The target is a bacterial acyl-CoA thioesterase, with the sequence: MKSPIYSHKIKTRYAETDKMGFIHHSVYLIYLEEARTLLWESIGYPYYKMEEEGYFVVVLSTNLEYKKPSFYGDILRIDILKIEDNGITFDYYYSIYNETKNYLSVFAKTRHAFLNSEKKLIRIPKNINEIVKKFI

The starting design is a 72-residue minibinder: QELSPEERAERREQAREAMRQLTEFVDRLLEEKAENGEGPSSAKLTDEEADELEKFFNERLSKADIDHLPFH

Predicted starting complex, target first:
């Protein structure tokens, strides 16, 4: 059985919708970022702690596939399905499930890299990579 | 540093271009490994490939302004 690495539920807000009541397409990026943030907090290694140690994560790319819209008041489940280390970059894979209406709303992928405090590209820090390996 | 607005914009674009190129190079190398029978599930840059990309792109980043890149 394949369980997500992390799951988080949200209730959409009126401020997140366009005039037609659809969740604005850009808002899903905020949901993805929140899921990543909460994942690392749940592990005990939040982004601000990484930054205090000189590790900064940049987002290189995002890709979203909008399957079905979500609306004001819907309950969405954001799942992080997989974290994949490519050697110098790493990818998150996500799904967003609309629990109120019972359908898959979005598939997503984001790609990231680490920079150090000298603004140089580095490989995933060893201690962080050991954590990531536990999710494979 | 006392850079003109045009020079600052150019350095930010250099940072964005470097990151775009990094993704393209990683994708290309991983595709080459898949074509050579290493399979997508096991495909990963070797330490040597990662070191080469690290050195190559850090020269580009040294002349760029990364402060406006998206973080987290």
């Amino acid at each position: 059985m394949k369980s997500p690495i992390y799951s988080h539920k949200i209730k959409t807000r009126y401020a997140e919708t366009d005039k037609m009541g659809f969740i604005h397409h850009s808002v899903y990026l905020i949901y993805l970022e929140e899921a990543r943030t909460l994942l690392w907090e749940s592990i005990g290694y939040p982004y601000y702690k990484m930054e205090e140690e000189g590790y900064f994560v940049v987002v290189l790319s995002t890709n979203l596939e909008y399957k079905k819209p979500s609306f004001y008041g819907d309950i969405l489940r954001i799942d992080i399905l997989k974290i994949e280390d490519n050697g110098i970059t790493f990818d998150y894979y996500y799904s967003i499930y609309n629990e109120t209406k019972n359908y898959l709303s979005v598939f997503a992928k984001t790609r990231h890299a680490f920079l150090n405090s000298e603004k140089k590209l580095i490989r995933i820090p060893k201690n962080i990579n050991e954590i990531v390996k536990k999710f494979i | 540093q006392e850079l003109s607005p045009e020079e600052r914009a150019e350095r930010r674009e250099q940072a964005r271009e470097a990151m775009r190129q990094l993704t393209e190079f990683v994708d290309r190398l991983l595709e080459e490994k898949a074509e050579n029978g290493e399979g997508p599930s096991s495909a990963k840059l070797t330490d040597e490939e990662a070191d080469e990309l690290e050195k190559f792109f850090n020269e580009r980043l040294s002349k760029a302004d990364i402060d406006h890149l998206p973080f987290h």

The site lies largely on the target's strands and the loops beside them. It offers a hydrophobic stretch from Phe56 to Leu60, further greasy side chains in Ile88, Leu115 and Leu121, and charges at Asp85, Arg111, Lys119 and Arg123. The binder meets it with two helices, their connecting loop and a tail. Every structure and outcome here is computed, and nothing has been measured. Replacements are always in the binder, and each round is made from and compared with the running best, initially the starting design.

Problem. Lys44, in the connecting loop, forms a salt bridge with the target's Asp85 and rests against its Asn86 and Gly87. What happens with Lys44 to Tyr?

Solution. The variant comes out behind in the prediction and is set aside. It has no reliable pose, so its contacts are unknown, but a neutral ring cannot supply the charge that probably helps hold this loop.

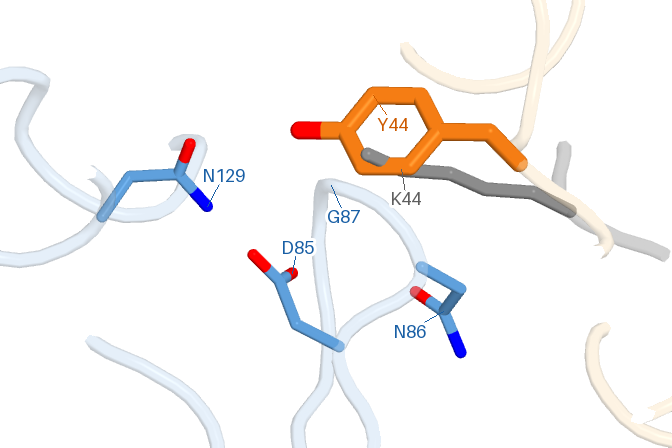
Lys44 to Tyr near the target's Asp85, Asn86 and Gly87, with the old side chain gray, the new one orange and target residues blue. Throughout, dashed lines are the polar contacts of just the one model drawn; the text counts only contacts that most of the models share.

Problem. Val26 only grazes the target around Asn86, Asp27 pairs with the target's Arg111, and Lys44 with its Asp85. How do Val26 to His, Asp27 to Tyr and Lys44 to His fare together?

Solution. They fall far behind, and the model cannot place the binder with confidence. Giving up the salt bridges is a plausible cause, though no single replacement can be blamed.

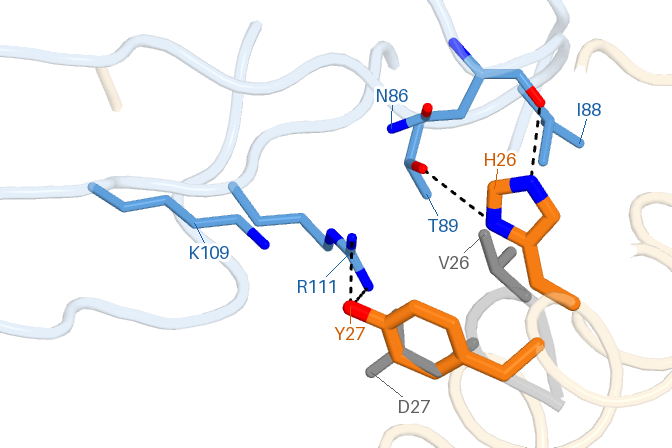
Val26 to His and Asp27 to Tyr, with the target's Asn86, Ile88, Thr89 and Arg111.

Problem. Can Asp27 to Leu, alone, stand in for the salt bridge to the target's Arg111?

Solution. The prediction puts it far behind, again without a dependable pose. Leucine is close to aspartate in size but accepts no hydrogen bonds with its side chain, which suggests that the arginine needs a polar partner.

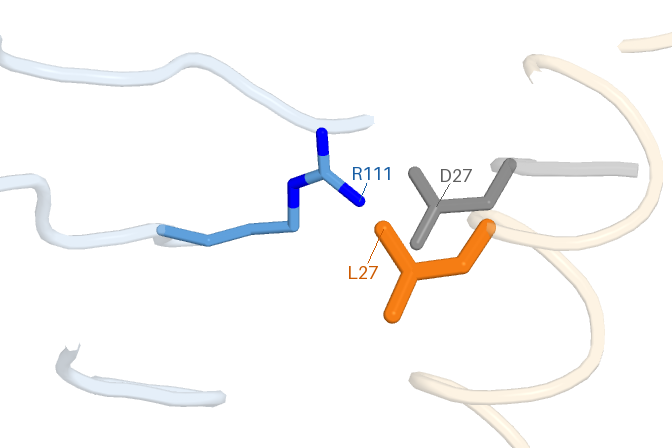
Asp27 to Leu beside the target's Arg111.

Problem. Thr23, a turn earlier in the first helix, packs against that same target arginine. What does Thr23 to Ser do?

Solution. It comes out far ahead and becomes the running best. Ser23 hydrogen-bonds to the target's Arg111 through both backbone and side chain. Shedding threonine's methyl group probably lets the helix settle where those bonds can form.

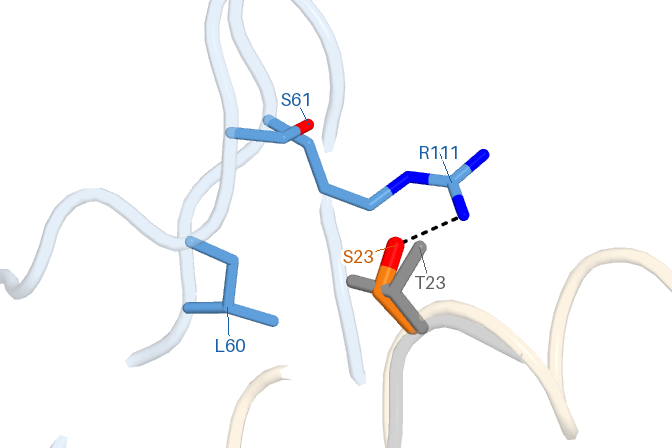
Thr23 to Ser, with the target's Leu60, Ser61 and Arg111.

Problem. In the second helix, Asp47 packs and pairs with the target's Arg123, while Phe57 and Leu61 just brush its Leu121. What follows from Asp47 to Glu, Phe57 to Leu and Leu61 to Asp?

Solution. This design lands far behind, with no trustworthy pose to explain why. The charge at 47 survives, but a longer reach there, or an acid replacing a leucine that may support the fold, could matter.

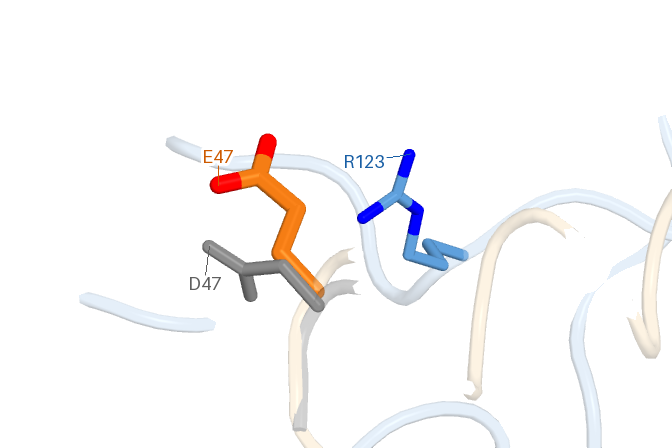
Asp47 to Glu beside the target's Arg123.

Problem. Met19, in the first helix, lies against the target's Leu60. How does Met19 to Leu compare?

Solution. It comes out behind. Leu19 contacts the target's Val58 instead, and the binder's Leu22 also loses Leu60, although its Phe71 gains the target's Val57. Methionine's long, flexible chain seems to fit this patch better than a branched one.

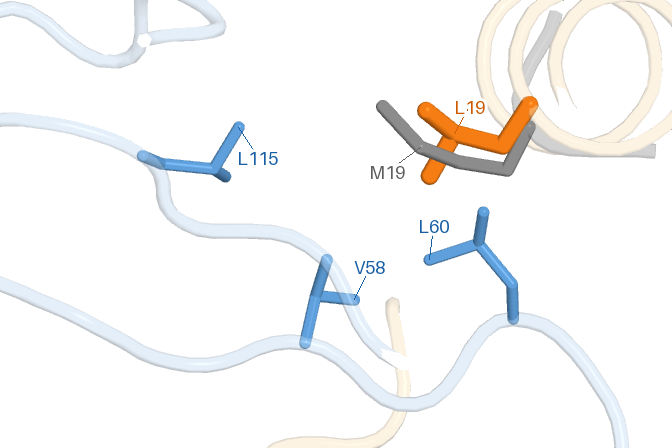
Met19 to Leu, with the target's Val58, Leu60 and Leu115.

Problem. Glu54 sits at the fringe of the target's Ile88 and Leu121. In the tail, Pro70 packs on the target's Val59 and bonds to its backbone, and Phe71 covers its Phe56, Val58 and Leu115. What of Glu54 to Met, Pro70 to Asp and Phe71 to Arg?

Solution. The prediction is about level, so the running best stays. Met54 packs against the target's Ile88, Leu121 and Arg123, Asp70 keeps the backbone bond, and Arg71 pairs with the target's Glu51. These gains may offset the packing lost at binder positions 50, 70 and 71.

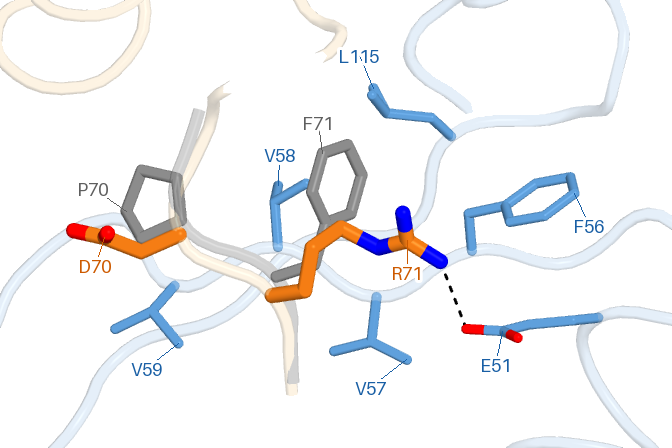
Phe71 to Arg and Pro70 to Asp, with the target's Glu51, Phe56 to Val59, and Leu115.

Problem. An aromatic ring can stack against an arginine. How does Asp27 to Phe do in place of the salt bridge to the target's Arg111?

Solution. It finishes far behind. The ring hardly reaches Arg111, and the binder's Phe71 loses the target's Leu115. As with leucine, a nonpolar group appears to be a poor partner here.

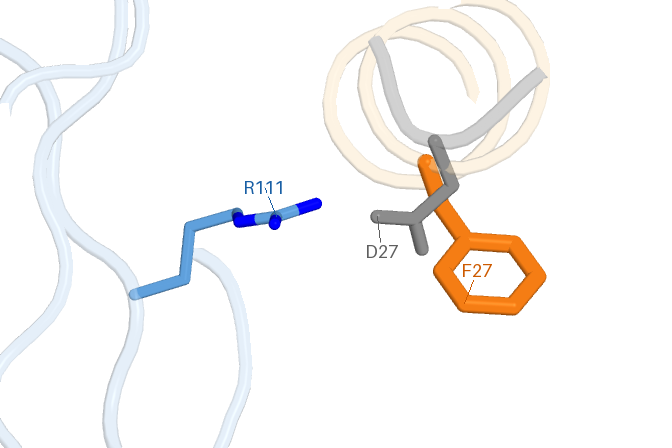
Asp27 to Phe beside the target's Arg111.

Problem. Ser23 bonds to the target's Arg111, Phe57 skims its Leu121, and Pro70 holds its Val59. Where do Ser23 to Arg, Phe57 to Tyr and Pro70 to Arg lead?

Solution. They leave the design far behind and its pose uncertain. A long positive side chain at 23 could crowd and repel the target's Arg111, but the other replacements may share the blame.

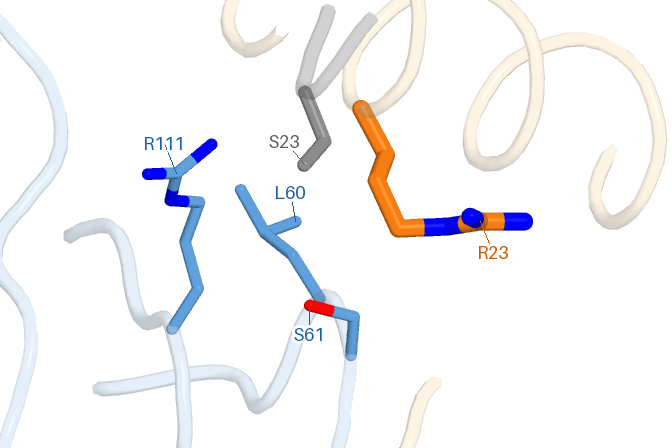
Ser23 to Arg, with the target's Leu60, Ser61 and Arg111.

Problem. Ile66, in the tail, leans on the target's Lys119. What is the effect of Ile66 to Val?

Solution. Valine comes out ahead and joins the running best. It keeps the target's Lys119 and adds its Leu115, so the shorter side chain probably lets the tail tuck in closer.

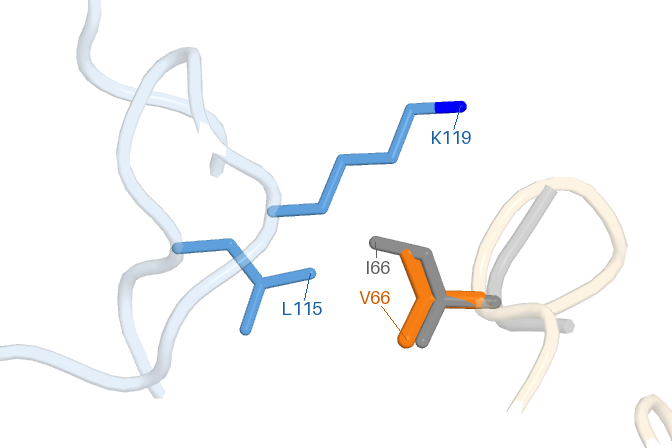
Ile66 to Val, with the target's Leu115 and Lys119.

Problem. Ser23 bonds to the target's Arg111, Val66 touches its Leu115 and Lys119, and Pro70 its Val59. How do Ser23 to Gln, Val66 to Trp and Pro70 to Leu compare?

Solution. The prediction places them far behind. Gln23 leaves the target's Arg111 for its Leu60 and Ser61, Trp66 adds its Phe56, and Leu70 retains only the backbone bond. The binder's Asp67 loses its salt bridge to the target's Lys119, and Leu22 and Phe71 lose some packing. Together, the larger side chains may shift the binder off its seat.

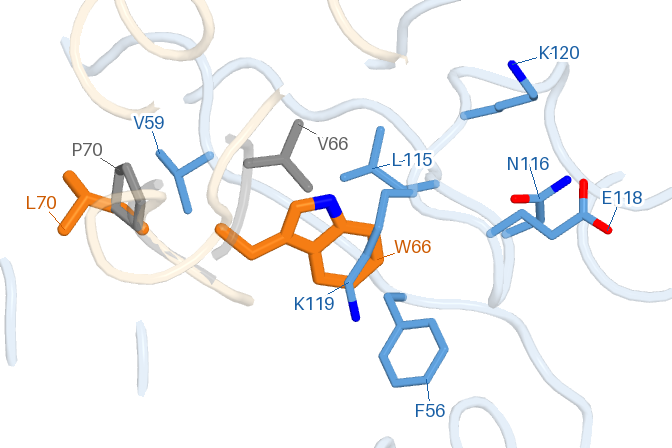
Val66 to Trp and Pro70 to Leu, with the target's Phe56, Val59, Leu115 and Lys119.

Problem. Phe57 makes only glancing contact with the target's Leu121. What does Phe57 to Met change?

Solution. The designs are roughly tied, and phenylalanine stays. Met57 does pack against Leu121, but an extra contact at this edge seems to be worth little.

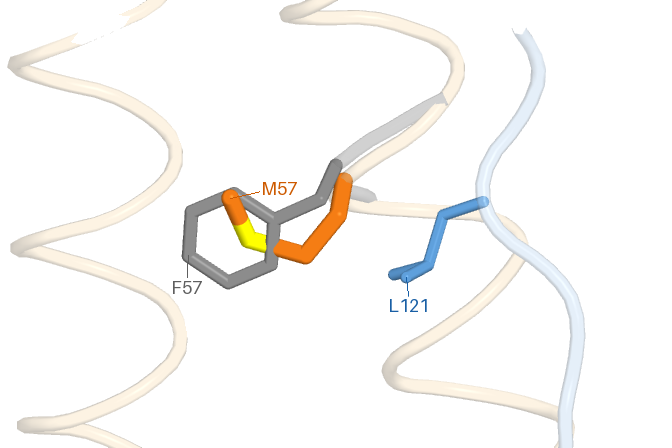
Phe57 to Met beside the target's Leu121.

Problem. Leu22 packs on the target's Leu60, Thr89 and Leu121, Ser23 bonds to its Arg111, and Phe71 covers its Phe56, Val58 and Leu115. What comes of Leu22 to Phe, Ser23 to Asn and Phe71 to Arg?

Solution. The result is about even, and none is kept. Asn23 preserves the bonds to the target's Arg111 and adds one to its Leu60 backbone. Phe22 loses the target's Leu121, and Arg71 lies near its like-charged Lys119. Small gains and losses may cancel, with position 23 still doing its job.

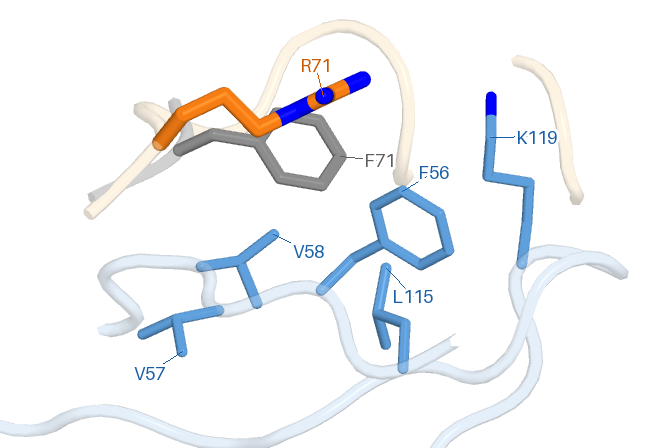
Phe71 to Arg, with the target's Phe56, Val58, Leu115 and Lys119.

Problem. Lys44 pairs with the target's Asp85, Leu53 barely meets its Ile88 and Leu121, and Val66 rests on its Leu115 and Lys119. What about Lys44 to His, Leu53 to Phe and Val66 to Glu?

Solution. The trio comes out far behind. Phe53 packs against the target's Ile88, but His44 touches its Asp85 without a salt bridge, and Glu66 gives up its Leu115. The binder's Asp67 also loses its pairing with the target's Lys119. The lost charge pairs are likely contributors.

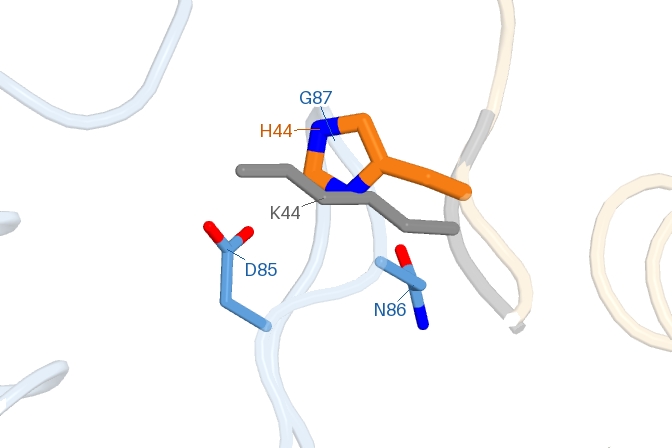
Lys44 to His, with the target's Asp85, Asn86 and Gly87.

Problem. Leu45 makes a backbone-to-backbone hydrogen bond with the target's Asn86. Does the side chain matter, as in Leu45 to Tyr?

Solution. The variant drops far behind. Tyr45 spreads over the target's Asn86, Gly87 and Ile88, but the backbone bond disappears and the binder's Lys44 loses Gly87. Accommodating the ring probably pulls the loop out of position.

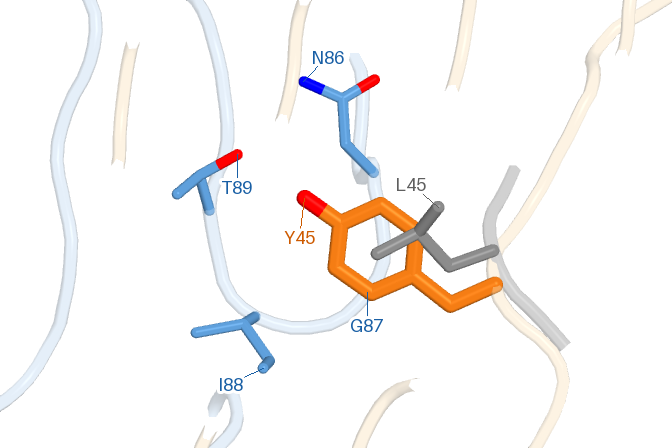
Leu45 to Tyr, with the target's Asn86, Gly87, Ile88 and Thr89.

Problem. The binder's Phe25 and Phe56 have no lasting contact with the target, while Phe71 packs on the target's Phe56, Val58 and Leu115. How do Phe25 to Gln, Phe56 to Lys and Phe71 to Arg fare?

Solution. They come out ahead, and all three enter the running best. The contacts do not explain it: Gln25 and Lys56 stay off the target, Arg71 only grazes it, and Leu22 loses the target's Leu60. Polar side chains may suit the binder's own surface better, but no replacement can be credited alone.

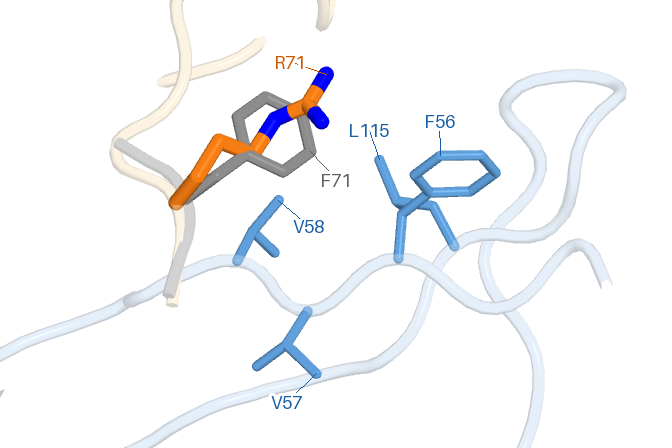
Phe71 to Arg, with the target's Phe56, Val57, Val58 and Leu115.

Problem. Asp27 pairs with the target's Arg111, while Glu35 and Thr46 make no steady contact. What results from Asp27 to Ser, Glu35 to Ala and Thr46 to Ser?

Solution. The prediction hardly moves, and the running best stands. Ser27 hydrogen-bonds to the target's Arg111, Leu22 regains its Leu60, and Ala35 and Ser46 remain clear. In this combination, a small polar group seems able to substitute for the charge.

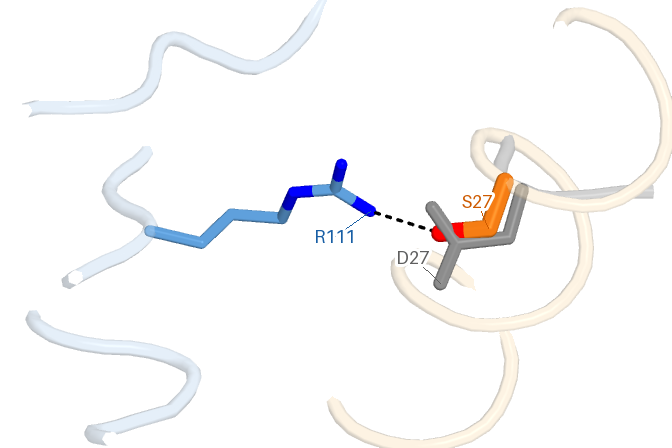
Asp27 to Ser beside the target's Arg111.

The overall best carries Thr23 to Ser, Phe25 to Gln, Phe56 to Lys, Ile66 to Val and Phe71 to Arg. It comes out far ahead of the start, with a confidently predicted interface, and its sequence is: QELSPEERAERREQAREAMRQLSEQVDRLLEEKAENGEGPSSAKLTDEEADELEKKFNERLSKADVDHLPRH

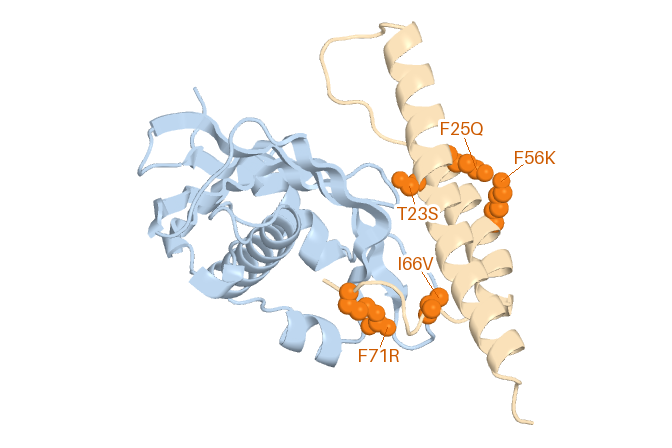
The whole final complex, with the target pale blue, the binder pale orange and the side chains that differ from the start as orange spheres.

The predictions favor small polar side chains facing the target's Arg111: serine at binder position 23, and aspartate, or perhaps serine, at 27. They favor Lys44 opposite the target's Asp85, Leu45 with its backbone bonded to the target's Asn86, Met19 on the target's Leu60, and a compact Val66 against its Leu115 and Lys119.

The modelled interface also keeps the binder's Asp47 and Asp51 paired with the target's Arg123, Asp67 with its Lys119, and Asn58 bonded to its Leu121 backbone, while Pro70 and His72 bond along the target's strand at Val59 and Val57. None of these binder residues is tested alone. Position 71 need not be aromatic, and 57 accepts methionine as well as phenylalanine.

The predictions disfavor hydrophobic groups at 27, rings at 44 and 45, leucine at 19 and, less certainly, long side chains at 23. Above all, they discourage added bulk that gains packing at the expense of an existing hydrogen bond or salt bridge.